Target, a glycosyltransferase from Streptococcus parasuis (possibly a single domain of it): MTNFAILIPAYQPDSKLNKLIKDITLDSYFQNVQIVVVDDGSGIEYDPIFNAISSSTSLIRYDKNEGKGFALKTGFKFIKDHLKSVEAVVTIDADGQHTVGDTKKCLQEYERNAQIYPLILASR

Starting design, a 66-residue minibinder: MKIKLKYAEVEIDENFRLTVISADDDLSDYLLDSMDEVVSEISARLDAIPVVKFDGDGFSVFIAKR

Structure prediction before any mutation:
């Protein structure tokens, strides 16, 4: 199985984020998958949401909302720099319903087809 | 479907494969800075869950329909 990370950019989330992370950690398919949450400057009003996230999840927070693109770049850089065993990253939204099943299906499809369907490679 | 990025144009076919149509000669450095842009555009346009694979100093994107 490929060493995956799940990257979740979040801005002003509700308890659906906590349920999503709990559902991921309870599914045996994901038991070795790293979870990275980037709080894109949601503010202290959202501390209860982020403080409830398991310590096994990497959480990056900063004070000012910079936009989803910046949150994704921050997450990709963190993973590349600090989670060096990770081979591939799937990005999912903080507000999706039933995304654990969709995410699992996506990763299973990736593993079946990644060797057959290379998408885009940066080259020099 | 064609997507224009800051320095490149890419095409996505019906099997969710990305092909670089045109690109600047310095693509590898710019792609790392544009990874978030690629992911965001794909997610928004295709209602899809992108998977990004790290390939040394670059990346590949695989897309599965949600």
């Amino acid at each position: 199985m490929t060493n995956f990370a799940i990257l979740i950019p979040a801005y002003q989330p509700d308890s659906k984020l906590n349920k999503l992370i709990k559902d991921i950690t309870l599914d045996s398919y994901f038991q070795n998958v790293q979870i990275v949450v980037v709080d894109d400057g949601s503010g202290i009003e959202y501390d209860p949401i982020f403080n409830a996230i398991s310590s096994s999840t990497s959480l990056i927070r900063y004070d000012k909302n910079e936009g989803k693109g910046f949150a994704l770049k921050t997450g990709f850089k963190f993973i590349k720099d600090h989670l060096k065993s990770v081979e591939a990253v799937v990005t999912i939204d903080a507000d999706g319903q039933h995304t654990v099943g969709d995410t699992k299906k996506c990763l299973q499809e990736y593993e079946r087809n990644a060797q057959i369907y290379p998408l885009i490679l940066a080259s020099r | 479907m064609k997507i224009k990025l800051k320095y490149a144009e890419v095409e996505i076919d019906e099997n969710f494969r990305l092909t670089v149509i045109s690109a600047d000669d310095d693509l590898s450095d710019y792609l790392l800075d544009s990874m978030d842009e690629v992911v965001s555009e794909i997610s928004a346009r295709l209602d899809a869950i992108p998977v990004v694979k790290f390939d040394g100093d670059g990346f590949s994107v695989f897309i599965a329909k949600r």

The site on the target included a helix bearing K68, G69, L72, K73, F76 and K77, a strand from A88 to T91, a second helix bearing D102, C106, E109 and Y110, and a loop stretch from Y117 to R124. Below, residues numbered up to 66 are the binder's, and higher numbers are the target's.

All structures and effects on binding were computed, and however plausible, none was measured. Each variant was made from the baseline, the best design up to that point, and compared with it.

## Variant 1: L32→P + D33→E + P50→I + F54→M

Two swaps fell in the binder's helix (32 and 33) and two in its fourth strand (50 and 54). The starting design could not be placed reliably on the target, so the old residues had no assignable contacts.

Predicted binding was improved, and this became the baseline. P32 and E33 lay against target K73, with E33 forming a salt bridge, while I50 and M54 made backbone hydrogen bonds to target T91 and E87. Proline lacks a backbone NH, so removing it from the strand may have allowed this pairing, though no swap was tested alone.

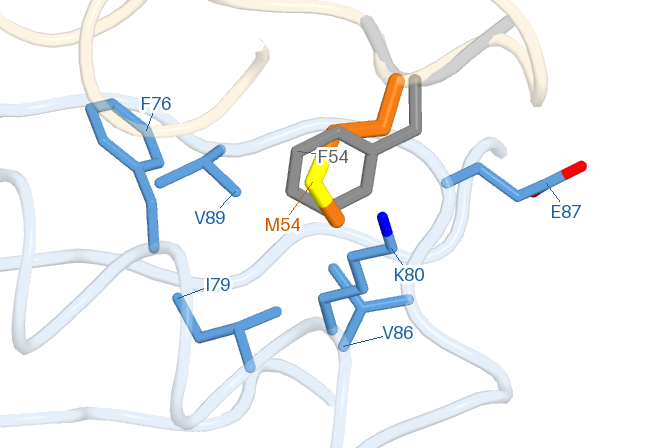
F54→M near target F76, E87 and V89, with the old side chain gray, the new one orange and target residues blue. Dashes in these pictures mark polar contacts in a single prediction; a bond that most other predictions lack is treated as absent in the text.

## Variant 2: D36→G

D36, in the binder's helix, had pressed against target G69, L72 and K73.

The modelled interaction got much stronger, and the swap was kept. G36 only grazed those residues and F76. P32 gained contact with target F76 and K77, and I50 added a hydrogen bond to T91, although the E33 salt bridge was lost. Removing the side chain probably let the two helices settle together without burying a carboxylate.

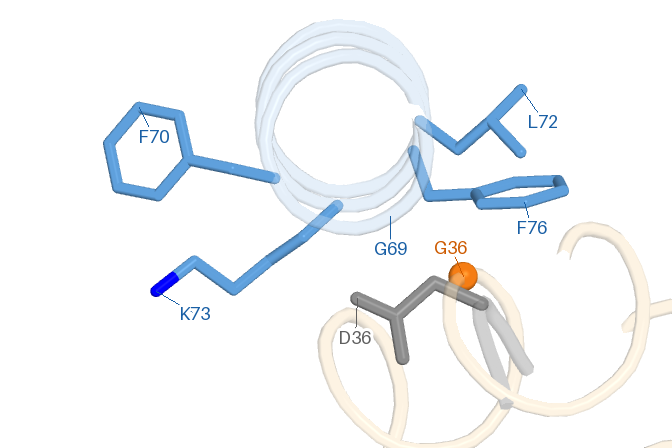
D36→G facing target G69, L72, K73 and F76.

## Variant 3: L18→F + S28→R

L18, in the third strand, had rested on target I120, and S28, in the helix, on A122.

The pair was expected to hurt and was dropped. F18 only skimmed target L119 and I120, and R28 found no lasting partner, though F59 picked up L121. The larger side chains may have fitted poorly along this loop, but either could have been responsible.

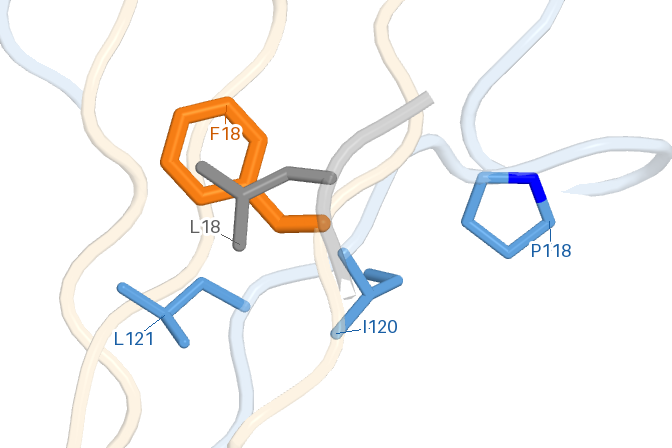
L18→F beside target P118, I120 and L121.

## Variant 4: D47→R + M54→K

Loop residue D47 had brushed target H98. M54 had touched V86 and V89 while pairing its backbone with E87.

These swaps were predicted to destabilize the complex severely, and the baseline stood. No reliable binding arrangement remained. A lysine charge beside two valines was a plausible cause, although R47 may have contributed.

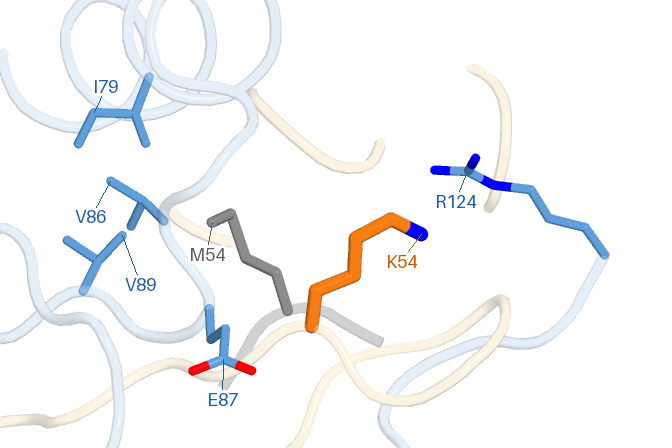
M54→K near target V86, E87 and V89.

## Variant 5: S43→E

S43, in the helix, had made only glancing contact with target K68.

Predicted binding was essentially unchanged, so serine stayed. E43 formed a salt bridge with K68 and a hydrogen bond to T91, but also sat near the negative charge of target D93. I50 lost a hydrogen bond to T91, and some packing shifted elsewhere. The gains and costs seem to have cancelled.

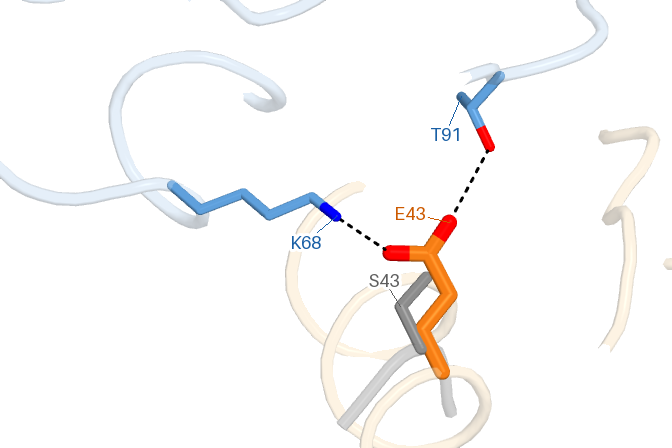
S43→E with target K68 and T91.

## Variant 6: P32→V + E33→D

In the helix, P32 had lain against target F76 and K77, and E33 against K73.

The modelled interaction got weaker, and neither swap was kept. V32 touched all three residues and D33 made a salt bridge with K73, while M54 lost contact with V89. The local contacts did not explain the decline; a small shift that loosened the strand was one possibility.

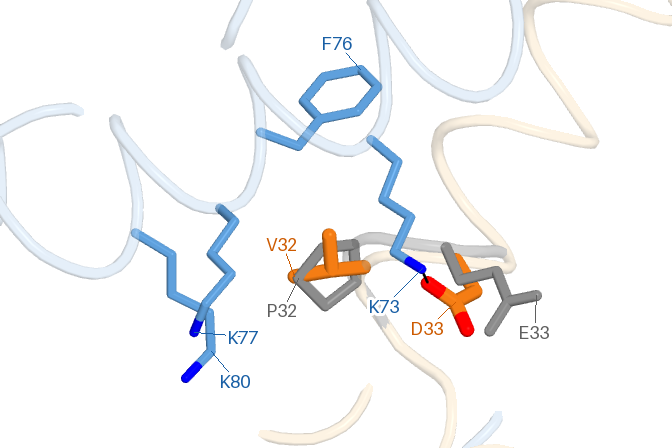
P32→V + E33→D beside target K73, F76 and K77.

## Variant 7: I3→A + F16→N + G36→E + S40→G

Strand residues I3 and F16 had no persistent target contacts. In the helix, G36 had lightly touched target G69, L72, K73 and F76, and S40 had grazed K68, G69 and L72.

Predicted binding was sharply reduced, and the variant, which had no dependable placement, was discarded. Glutamate may have crowded the spot where removing aspartate had helped. The other swaps could also have weakened the binder's fold by removing hydrophobic bulk and loosening the helix.

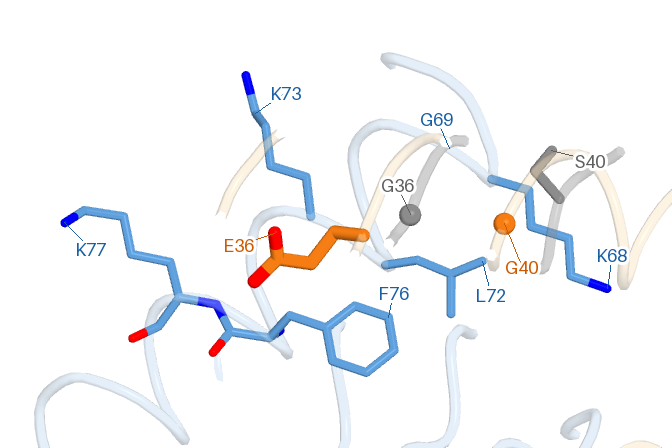
G36→E + S40→G, laid onto the earlier design's pose, near target K68, G69, L72 and K73.

## Variant 8: A8→I + T19→S

Neither A8, in the second strand, nor T19, in the third, had touched the target consistently.

Together the swaps were predicted to stabilize the complex, and both entered the baseline. I8 reached target I120, joining L18, V20 and F59 around it, and R66 gained contact with D102. S19 stayed out of contact. A fuller hydrophobic cluster around I120 was the likelier explanation, though I8 was not tested separately.

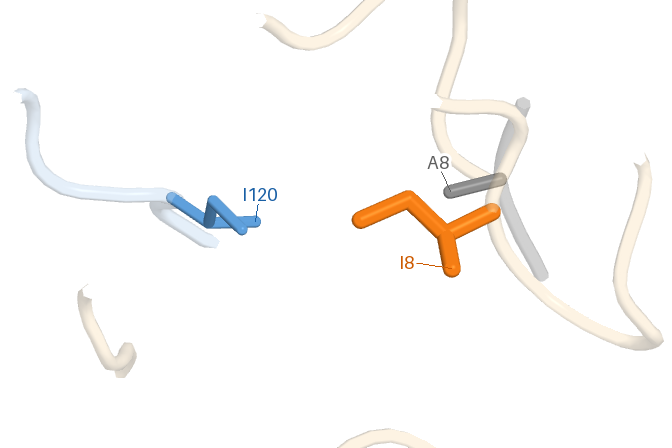
A8→I next to target I120.

## Variant 9: V39→L + A48→H + M54→H + F62→N

Helix residue V39 had nestled against target L72, F76 and T91. In the fourth strand, A48 had brushed H98, and M54 had paired with E87 and touched V89. F62, in the fifth strand, had sat among C106, E109, Y110 and Y117.

The set was expected to hurt badly and was not carried forward. The binder no longer had a well-defined position. Three hydrophobic contact points changed at once, two to more polar residues, which probably disrupted packing in several places.

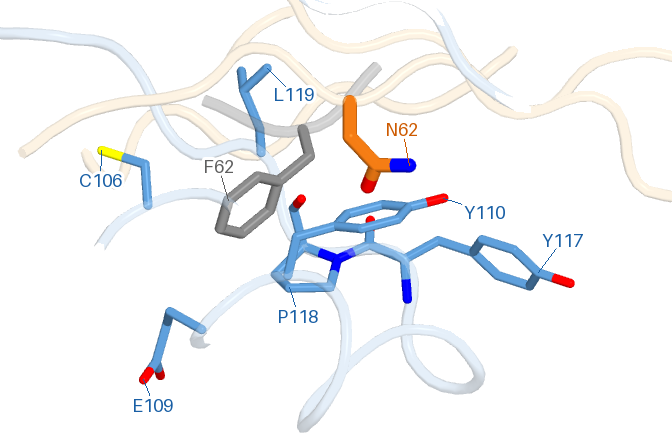
F62→N among target C106, E109, Y110 and Y117.

## Variant 10: V20→L + K53→H + F59→L + F62→L

All four were strand positions. V20 and F59 had leaned on target I120, with F59 also pairing with its backbone. K53 had skimmed E87, A88 and Y110, and F62 had occupied the patch around Y110.

The modelled interaction became far weaker, leaving the baseline in place. H53 gained packing and a hydrogen bond with Y110, but L59 lost steady contact, L20 merely grazed L121, and L62 kept only Y110. I8 and L18 also came off I120, and L27 off A122, suggesting that the hold on the target's loop had largely given way.

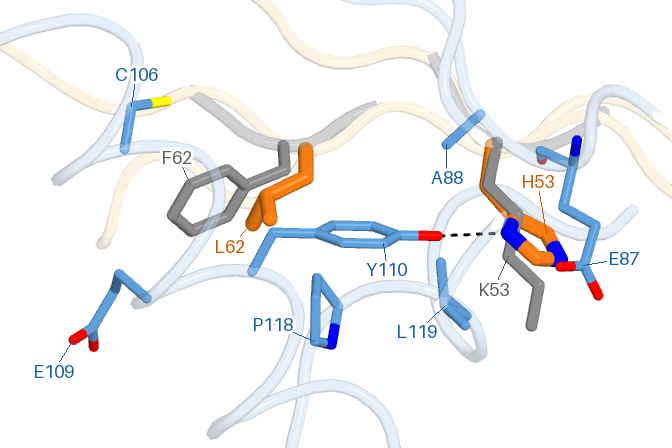
F62→L + K53→H near target E87, A88, C106 and Y110.

## Variant 11: D25→T + D47→G + K53→L + D57→E

Among the binder's loop residues, D25 had grazed target S123 and R124, D47 had brushed H98, and D57 had shared a backbone hydrogen bond with A122. Strand residue K53 had lightly touched E87, A88 and Y110.

Predicted binding was greatly reduced, and the swaps were dropped. No trustworthy complex emerged. The mostly light contacts of the old residues offered little explanation, though altered loop shapes may have mattered.

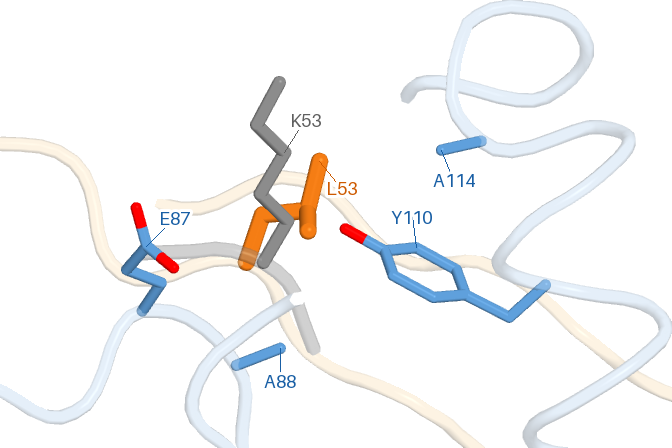
K53→L near target E87, A88, Y110 and A114.

## Variant 12: M54→T + F59→M

M54 had paired its backbone with target E87 and laid its side chain on V89. F59 had held I120 through both backbone and ring.

This pair was predicted to destabilize the complex strongly and was rejected. Both backbone pairings survived, but both side-chain contacts disappeared. Pairing alone was apparently insufficient: threonine may have been too short, and methionine a poor substitute for a flat ring.

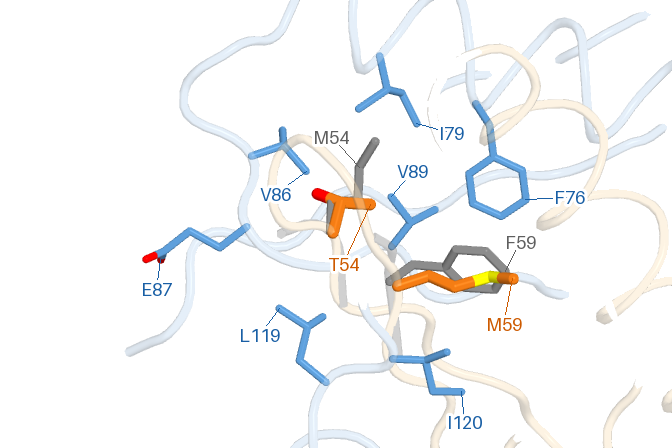
M54→T + F59→M with target E87, V89 and I120.

## Variant 13: F62→L

The ring of F62 had contacted target C106, E109, Y110 and Y117.

On its own, the swap reduced predicted binding, so phenylalanine stayed. L62 kept the two tyrosines but lost C106 and E109. Elsewhere, K53 settled against Y110 and I8 left I120. Leucine, although hydrophobic, seemed too small to span this patch.

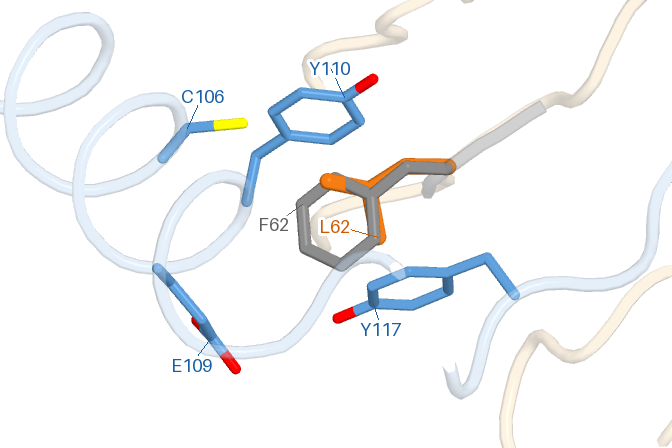
F62→L against target C106, E109, Y110 and Y117.

## Variant 14: E33→V + F62→V

E33 had rested on target K73, and F62 had spanned C106, E109, Y110 and Y117.

A much weaker modelled interaction left the baseline as it was. V33 still touched K73, whereas V62 reached only the tyrosines. I8 and V20 lost I120, and L27 lost A122. This fitted a need for bulk at 62, although losing the negative charge near K73 may have added to the cost.

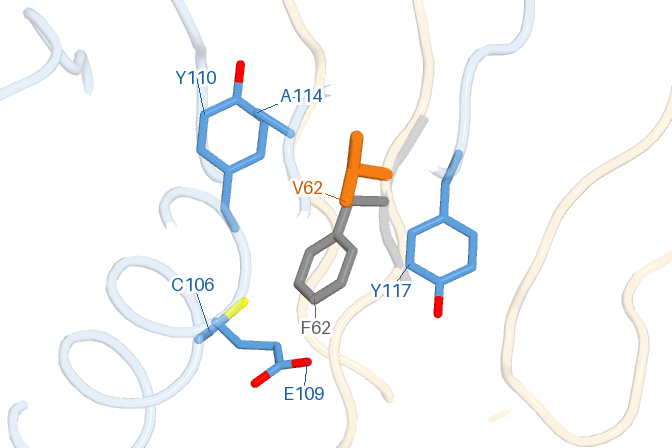
F62→V with target C106, E109, Y110 and Y117.

## Variant 15: I50→A + D55→E

In the fourth strand, I50 had hydrogen-bonded through its backbone to target T91, and D55 had touched L119.

The swaps were expected to help, and both joined the baseline. A50 kept the backbone pairing with T91, and E55 stayed on L119. M54 gained packing against E87, while R66 lost D102. Position 50 evidently did not need a large side chain. The strand may have seated more comfortably, but the contacts gave no clear reason for the gain.

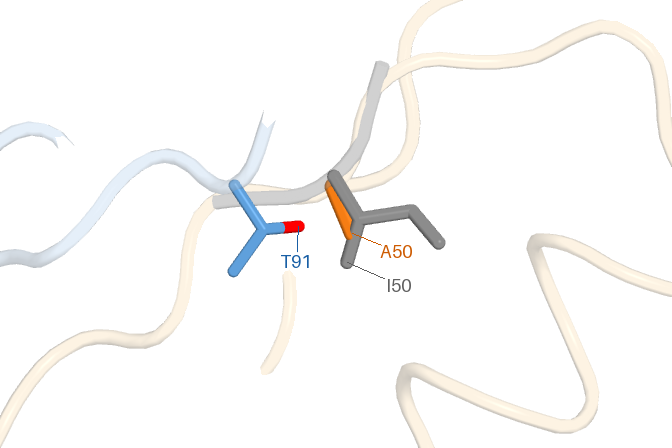
I50→A beside target T91.

## Variant 16: V20→P + K53→R

V20 had sat against target I120, and K53 had made slight contact with E87, A88, Y110 and A114.

Predicted binding was steeply reduced, and neither swap was retained. The new residues touched the same partners, so the contacts did not account for the result. Proline may have distorted the binder's third strand, though arginine could not be ruled out.

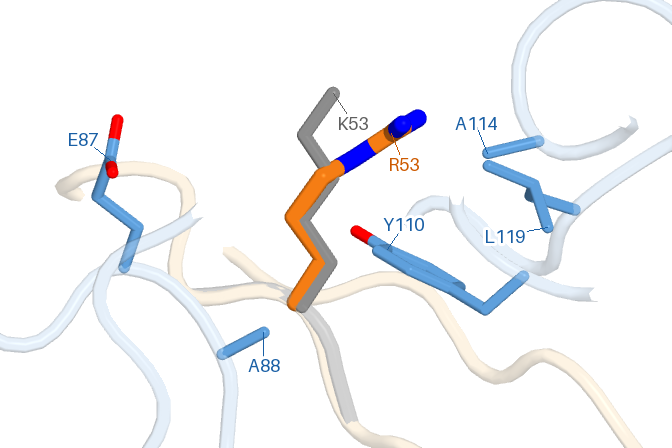
K53→R near target E87, A88, Y110 and A114.

## Variant 17: P32→K + S43→A + V51→L + M54→R

In the helix, P32 had touched target F76 and K77, and S43 by now had a hydrogen bond to K68. In the fourth strand, V51 had contacted V90 and Y110, and M54 had lain against K80, E87 and V89 while pairing with E87.

The combination was expected to hurt greatly and was set aside. It could not be placed on the target with any certainty. New positive charges near target K77 and K80 may have been repelled, and the lost serine hydroxyl or extra bulk at 51 could also have counted.

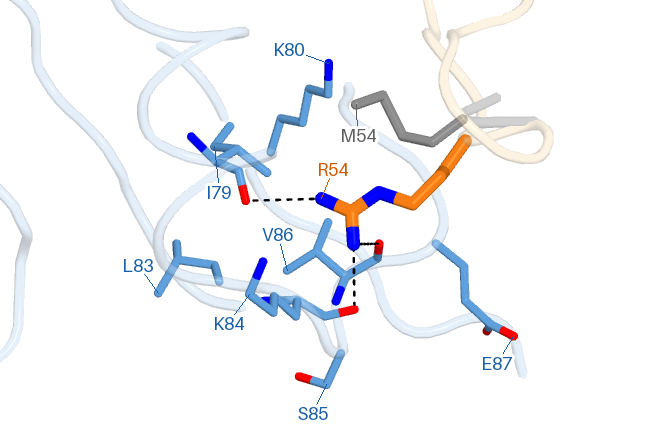
M54→R near target I79, K80, V86 and E87.

## Variant 18: M35→F + G36→A + A50→S + D57→R

M35 had leaned on target F76, and G36 had grazed G69, L72, K73 and F76. A50 had paired with T91. D57 had made a backbone hydrogen bond with A122 and a salt bridge with R124.

The swaps were predicted to destabilize the complex heavily, and the baseline was retained. No convincing bound arrangement was found. Added bulk may have pushed the helices apart, and the charge reversal at 57 could have turned attraction to R124 into repulsion.

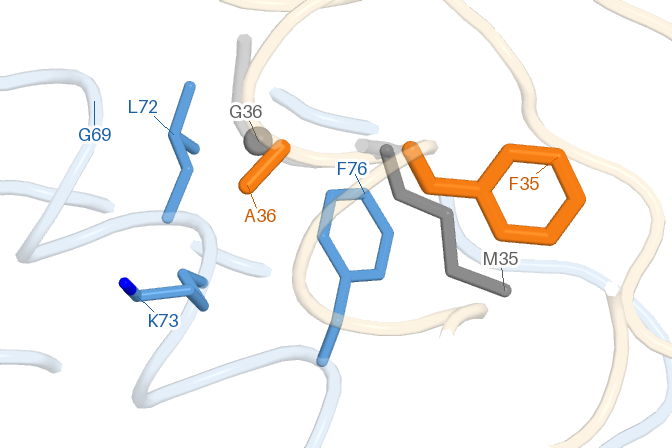
G36→A + M35→F facing target G69, L72, K73 and F76.

## The final design

The best design overall was variant 15: MKIKLKYIEVEIDENFRLSVISADDDLSDYLPESMGEVVSEISARLDAIAVVKMEGDGFSVFIAKR

Relative to the start, it carried A8→I + T19→S + L32→P + D33→E + D36→G + P50→A + F54→M + D55→E. Its predicted binding was greatly improved, and its interface was modelled with confidence.

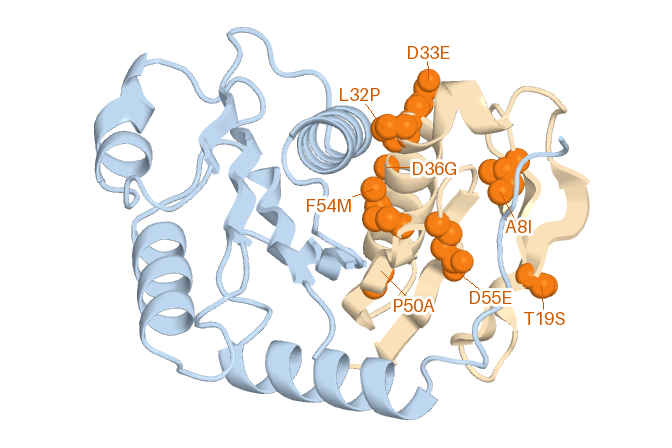
The whole final complex, with the target pale blue, the binder pale orange and side chains that differ from the start as orange spheres.

## What the target wanted

The predictions favored backbone pairing in two places: binder positions 50, 52 and 54 with target T91, V89 and E87, and positions 57 and 59 with target A122 and I120. Alanine sufficed at 50. Methionine at 54 supplied a long, uncharged side chain that reached V89, and every variant with a polar or charged residue there fared much worse, though always alongside other swaps.

They also favored hydrophobic packing around those pairings, with I8, L18, V20 and F59 surrounding target I120, V51 on V90 and Y110, and a large aromatic ring at 62 spanning C106, E109, Y110 and Y117. In the helix, glycine in place of aspartate at 36 gave the clearest single gain, while P32, M35 and V39 covered target F76.

The changes to avoid, as far as the predictions went, were a smaller side chain at 62 and bulk or charge at 36. Combined swaps also argued, less directly, against proline in the contacting strands, loss of the ring at 59, and positive charges facing target K77, K80 or R124. Variants that added a salt bridge to K68 or K73 of an already docked design brought no predicted gain, so close fit appeared to matter more than extra charge pairs.